Nanobody substitutions against a CGCGG family RiPP protein

The target is a CGCGG family rSAM-modified RiPP protein from Bacillales, or possibly one domain of it.

Target sequence: MHQDWSVDLEHNEYEYDKNLIIVDGIKAVEETAPGYYVNLVTASNFGNPDEYLTPLLIERFGKTIETKFIDQCGCGGYVLRVWKLK

Starting nanobody (VHH): EVQLVESGGGLVQPGGSLRLSCAASGFRFNYLRMSWVRQAPGKGLEWVAVINFNGSDKDYVDSVKGRFTISRDNAKKSLYLQMNSLRAEDTAVYYCARVRVRVGGPPYDDIDVRGQGTLVTVSS

The predicted pose of the binder on its target:
């Protein structure tokens, strides 16, 4: 299990496959230690992860997580932070 | 587009020091682990050092521990390697690399080398 960490869902295979971003985003939350967070860095071409990824994370994990869209910048993709509460 | 540009290499005598720099663009540098790897003449790539996205964790190959220091400046999107007490066996082309942690995998990381590297020659 990982403590506070980030996962790159921005480049390579993720540029072409939004489903892979979703699958690996879910796995990253599963691999995050309770009491810690993961930054999901998502590909810019699929837009704000709050629109497609956050709802699926909430459906899967419910109240065991909290999420926050942190930012986008012209230097890369979007950052969604997910806290694993328990 | 992802770019990594190394600089700061050169010719140095044994026992000398060099500081390598890597300028990054085209990706969320502040949110990725970064690494230095090197390639000695006629050999494969060797991992040298790694640093967590916020600088909180660092690790080194045993042969450079105590001599090399990895660091980063997230405001400048830059990665550094301070090399002290250089030895002939440190002669190599040094590359900076993005480190993508594979989800669902144990310690297997994906090391992404993009630049031309910077040559360090330690001549005895």

The target site spans strands (including Trp5 to Asp8, Val41 and Asp71), a loop (Glu10 to Asn12) and helices (including Glu13, Lys27, Ala28 and Glu31). Every structure and binding effect here is a computational prediction, not a measurement. Each design modifies the best binder so far, the incumbent, and is compared with it. Numbering is sequential along each chain, following no antibody scheme.

1. Q: Does predicted binding get worse or better with Y31F? A: Worse, most likely. In CDR1, Tyr31 packs against target Asn39, Val41 and Val79, and its backbone hydrogen-bonds to Ser6. Phenylalanine lacks only the hydroxyl, which suggests that group matters, but the variant cannot be placed reliably enough to show why.

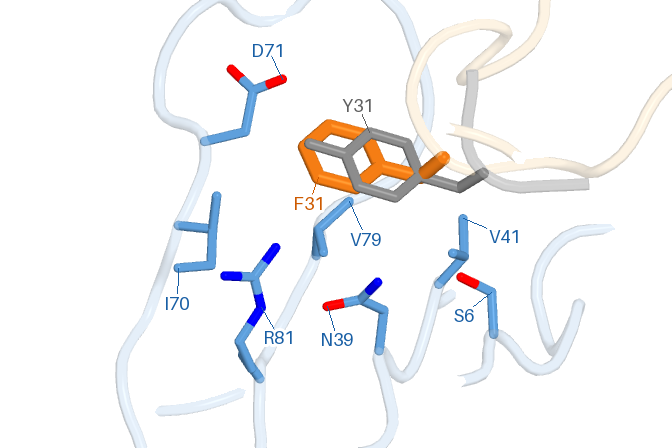
Y31F near target Ser6, Asn39, Val41 and Val79, with the old side chain gray, the new orange and target residues blue. These views use one predicted model apiece and draw its polar contacts as dashes; some don't hold up in repeat predictions, and the text doesn't count them.

2. Q: Is V103A something I'd regret ordering? A: No, predicted binding improves greatly. Both side chains at this CDR3 position rest against the target's helical Lys27 and Ala28, and binder Arg102 gains a salt bridge to target Glu13. Removing valine's branches may let the loop settle better. This design becomes the incumbent.

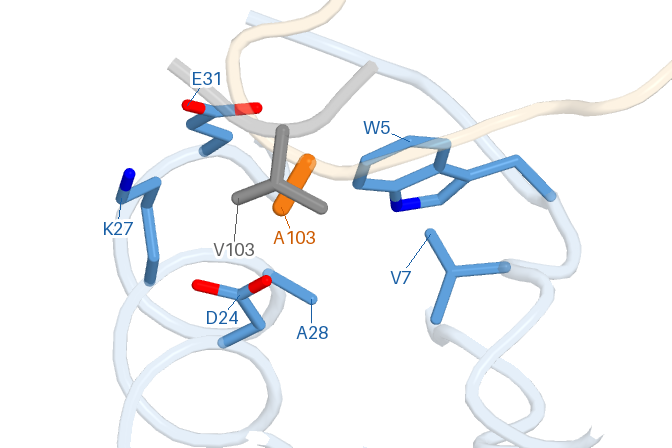
V103A beside target Lys27 and Ala28.

3. Q: Do R28S, L32M and A103P together represent an improvement? A: Yes, a predicted improvement. Arg28's salt bridge to target Asp71 and packing around Cys73 give way to a Ser28 hydrogen bond with target Glu10. Met32 reaches target Asp8 and Val41, where leucine has no lasting contact, and Pro103 adds target Val7 and Asp24 to alanine's contacts. Binder Tyr31 gains a hydrogen bond to Asp71, while binder Phe27 and Arg100 release target Cys75 and Asp8, respectively. No substitution can be credited alone, and all three carry forward.

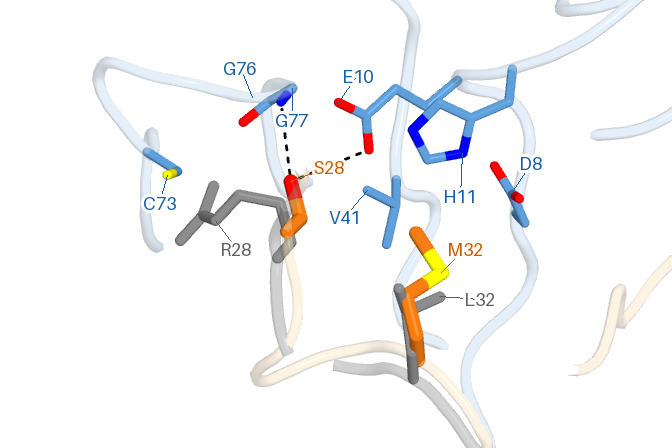
R28S and L32M near target Asp8, Glu10, Val41 and Cys73.

4. Q: Suppose G105S is introduced. What happens to binding? A: Little change is predicted. Neither glycine nor serine holds a target contact at this CDR3 position, which may explain the tolerance. Binder Tyr31 picks up packing with target Cys73, but the incumbent stays.

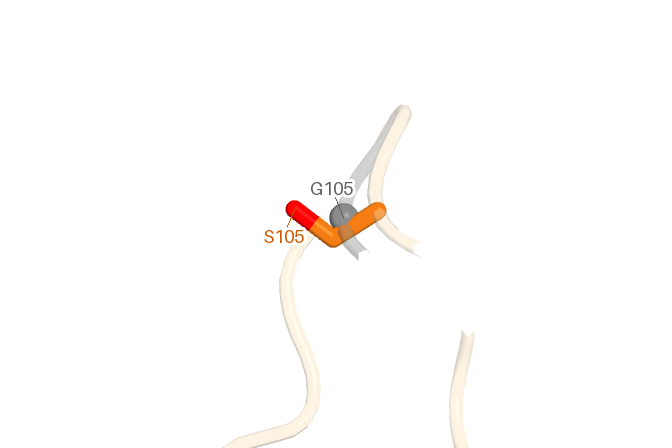
G105S, with no target residue close enough to draw.

5. Q: Is the combination of F53S, R100K and G104N positive, negative or null for affinity? A: Strongly negative, by prediction. Serine forfeits the packing of CDR2's Phe53 against target Trp5, Ser6 and Tyr37. Lys100 keeps arginine's charge but loses its salt bridge to target Glu13. Asn104 adds a side-chain hydrogen bond to target Glu31, and the binder shifts position. The lost contacts plausibly outweigh that gain, though blame cannot be apportioned.

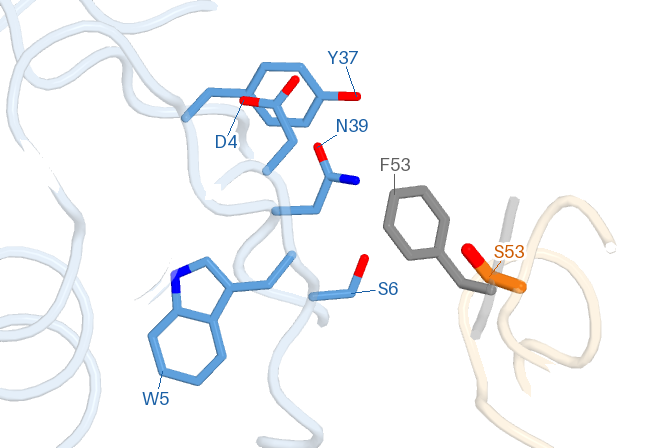
F53S beside target Trp5, Ser6 and Tyr37.

6. Q: Where does G104D stand relative to the incumbent? A: Far behind in predicted binding. The backbone of binder Gly104 hydrogen-bonds to target Glu31, and aspartate may repel that carboxylate or strain the loop. The variant has no dependable modelled placement, so both explanations are tentative.

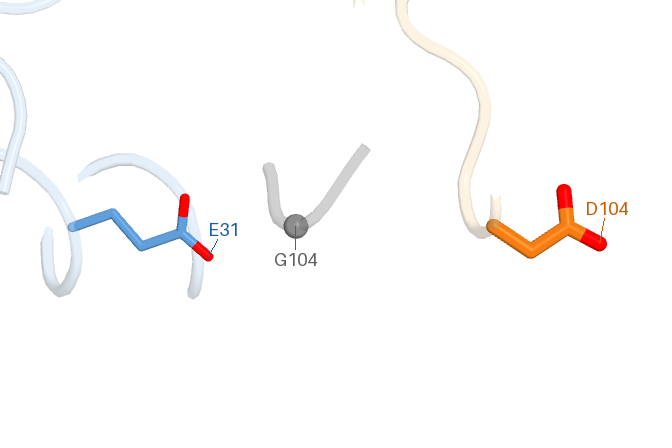
G104D laid onto the incumbent's pose, near target Glu31.

7. Q: Does binding get worse or better with S28F, V101I and P103V? A: Much worse, the prediction says. Phe28 trades serine's hydrogen bond to target Glu10 for packing around Asp71 and Cys73. Ile101 and Val103 both lose target Val7, and binder Met32 loses target Asp8 and Val41. The new aromatic contacts apparently fail to compensate, but this design cannot separate the three effects.

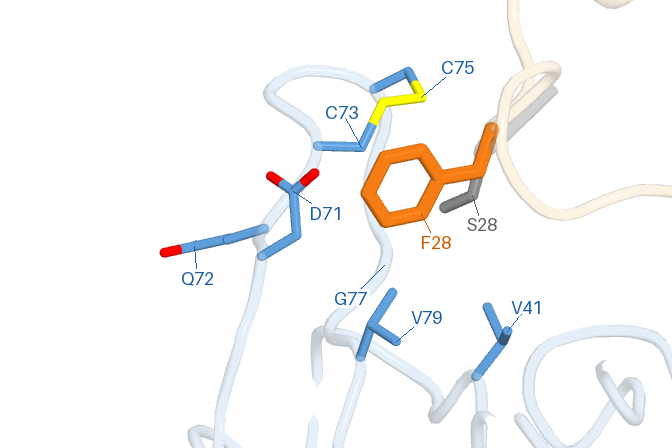
S28F near target Asp71, Gln72, Cys73 and Val79.

8. Q: Would I regret ordering P103G? A: Probably; computed binding gets far worse. Pro103 nestles against target Val7, Asp24, Lys27 and Ala28, whereas glycine only grazes the area. Binder Val101 also loses Val7. Removing the ring likely costs both packing surface and loop rigidity.

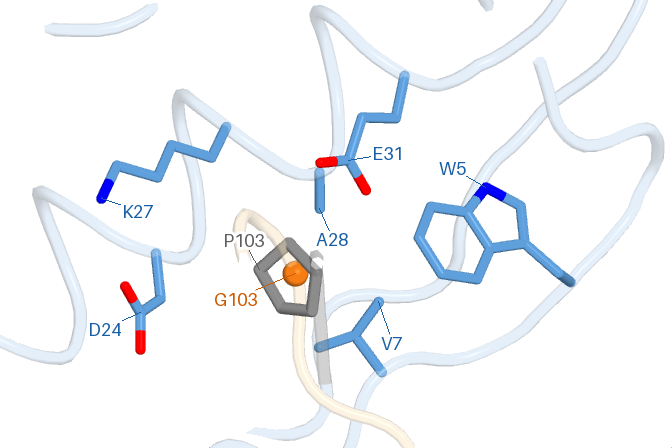
P103G among target Val7, Asp24, Lys27 and Ala28.

9. Q: Does R100Y represent an improvement in binding? A: No, a large predicted regression. Arg100 lies against target Asn12 and forms a salt bridge with Glu13, while tyrosine merely packs against Asp8. A neutral ring seems a poor replacement for a long, positive side chain on this acidic patch.

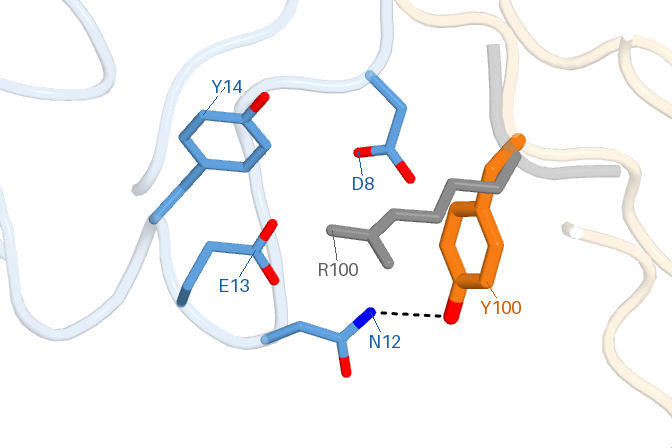
R100Y near target Asp8, Asn12 and Glu13.

10. Q: What happens to binding if G26F is introduced? A: Probably little, according to the prediction. Glycine and phenylalanine alike only brush target Cys75, so the ring appears to find nothing useful at this edge of CDR1. The incumbent keeps Gly26.

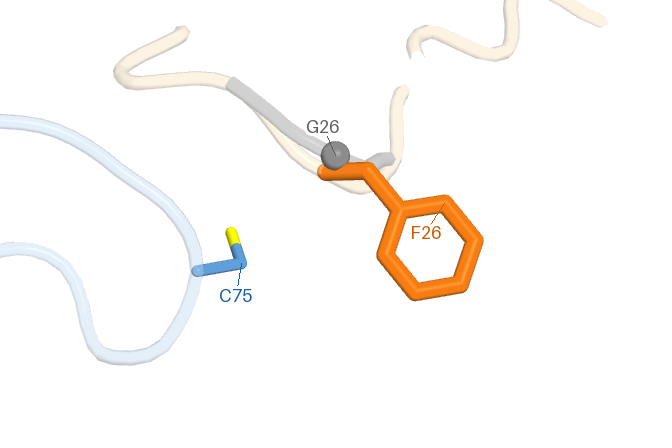
G26F near target Cys75.

11. Q: Does R98K rate as positive, negative or null for affinity? A: Positive, as computed. At the base of CDR3, Arg98 hydrogen-bonds to and packs against target His11, whereas Lys98 forms a salt bridge with target Asp8. His11 now meets binder Val2 and the Gly26 backbone, and binder Ser28 adds a backbone hydrogen bond to target Glu10. The slimmer cation may pair better with Asp8 while making room around His11. This design becomes the incumbent.

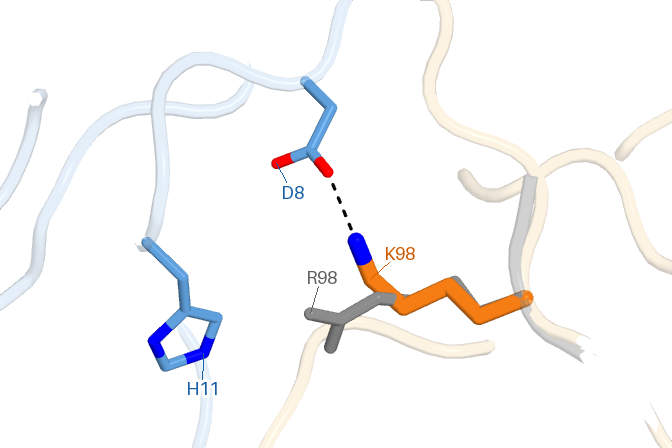
R98K beside target Asp8 and His11.

12. Q: Where does S28F alone stand against the incumbent? A: Behind it in modelled binding. Ser28 hydrogen-bonds to target Glu10 through both side chain and backbone. Phenylalanine surrenders those bonds to spread over target residues including Val41, Asp71, Cys73 and Val79. The polar attachment seems worth more than broader packing.

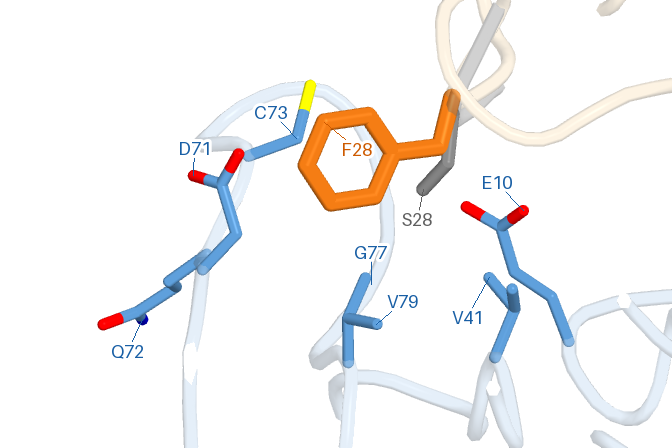
S28F near target Glu10, Val41, Asp71 and Cys73.

13. Q: Is binding worse or better with R33S, K58I and K98R? A: Most likely neither, by prediction. Binder positions 33 and 58 make no persistent target contact before or after. Arg98 leaves target Asp8 for His11, undoing the contacts gained with lysine, while binder Met32 also reaches His11. The contacts do not clearly explain why the reversal costs so little here. The incumbent stays, with Lys98.

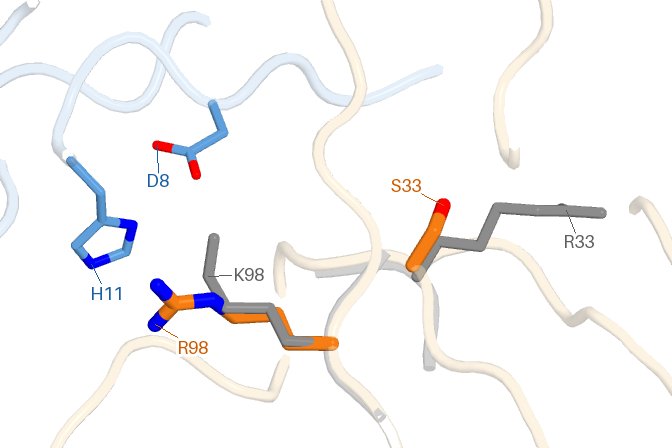
K98R and R33S, with target Asp8 and His11.

14. Q: Is P103E a substitution I'd regret ordering? A: Probably; predicted binding falls sharply. Glutamate abandons proline's contacts and lies against target Glu31, where the like charges presumably repel. Binder Val101 also loses its backbone hydrogen bond to target Asp8, suggesting that the disturbance spreads along CDR3.

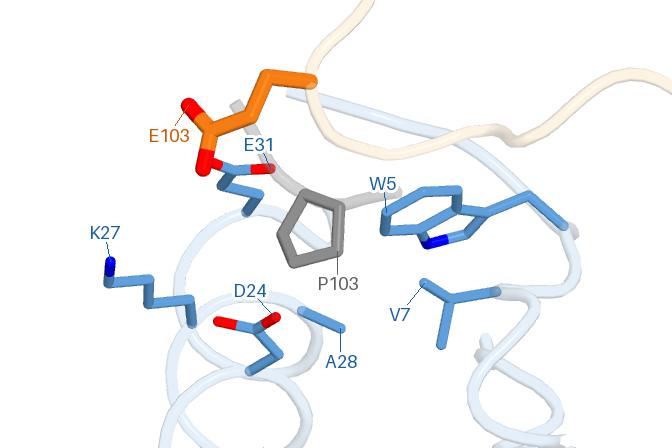
P103E near target Asp24, Lys27, Ala28 and Glu31.

15. Q: Is R100W an improvement in binding? A: No, a computed regression. Tryptophan covers target Asp8, Asn12, Glu13 and Tyr14 and hydrogen-bonds to the Asp8 backbone, but gives up arginine's salt bridge to Glu13. Lysine and tyrosine lose that bridge too, which points to its importance.

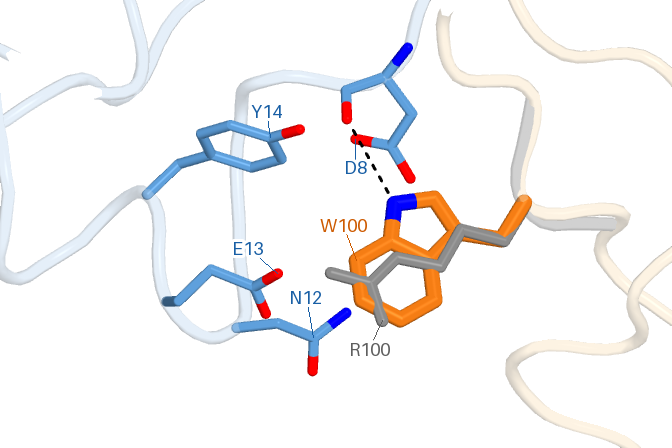
R100W among target Asp8, Asn12, Glu13 and Tyr14.

16. Q: Where does S28Y stand relative to the incumbent? A: Far behind in expected binding. Tyrosine hydrogen-bonds to target Asp71 and packs around Cys73 but, like phenylalanine, loses serine's bonds to target Glu10. That loss probably contributes, although the contacts leave unexplained why tyrosine fares worse than phenylalanine.

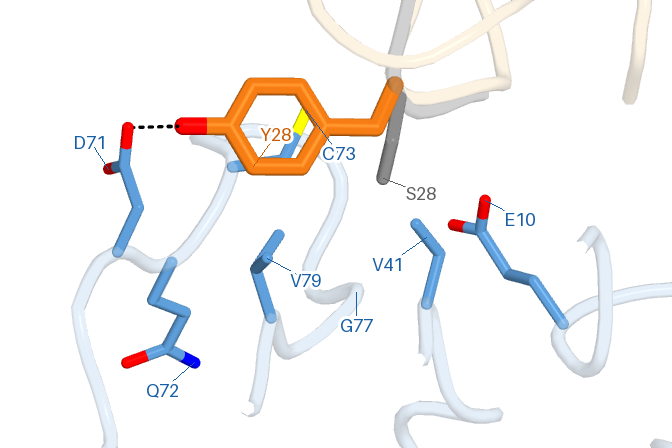
S28Y near target Glu10, Asp71, Cys73 and Val79.

The best overall is design 11, which carries R28S, L32M, R98K and V103P relative to the start. It is predicted to bind far better than the starting nanobody, and its interface is modelled with confidence.

Final sequence: EVQLVESGGGLVQPGGSLRLSCAASGFSFNYMRMSWVRQAPGKGLEWVAVINFNGSDKDYVDSVKGRFTISRDNAKKSLYLQMNSLRAEDTAVYYCAKVRVRPGGPPYDDIDVRGQGTLVTVSS

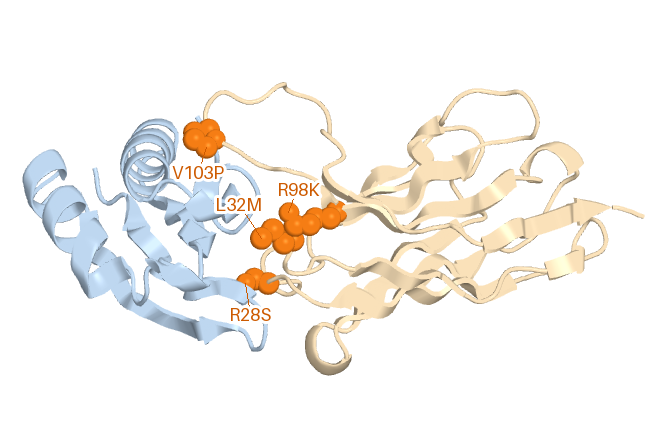
The final complex, with the target pale blue, the binder pale orange and side chains that differ from the start as orange spheres.

In CDR3, the predictions favor positive side chains that reach particular target acids: Lys98 for Asp8, and Arg100 and Arg102 for Glu13. Binder Val101 pairs backbones with target Asp8. Position 103 suits a compact, nonpolar residue against the target helix, proline in the best design, with alanine also outperforming valine. Beside it, Gly104 offers its backbone to target Glu31.

In CDR1 and CDR2, they favor a small hydrogen-bonding Ser28 for target Glu10, and aromatic rings on the strands: Tyr31 against target Val41 and Asp71, and Phe53 against target Trp5 and Tyr37. Binder Met32 adds flexible packing, though neither its contribution nor that of Phe53 is isolated. The predictions disfavor aromatic residues at binder positions 28 and 100, acids at 103 and 104, glycine at 103, and removal of the Tyr31 hydroxyl.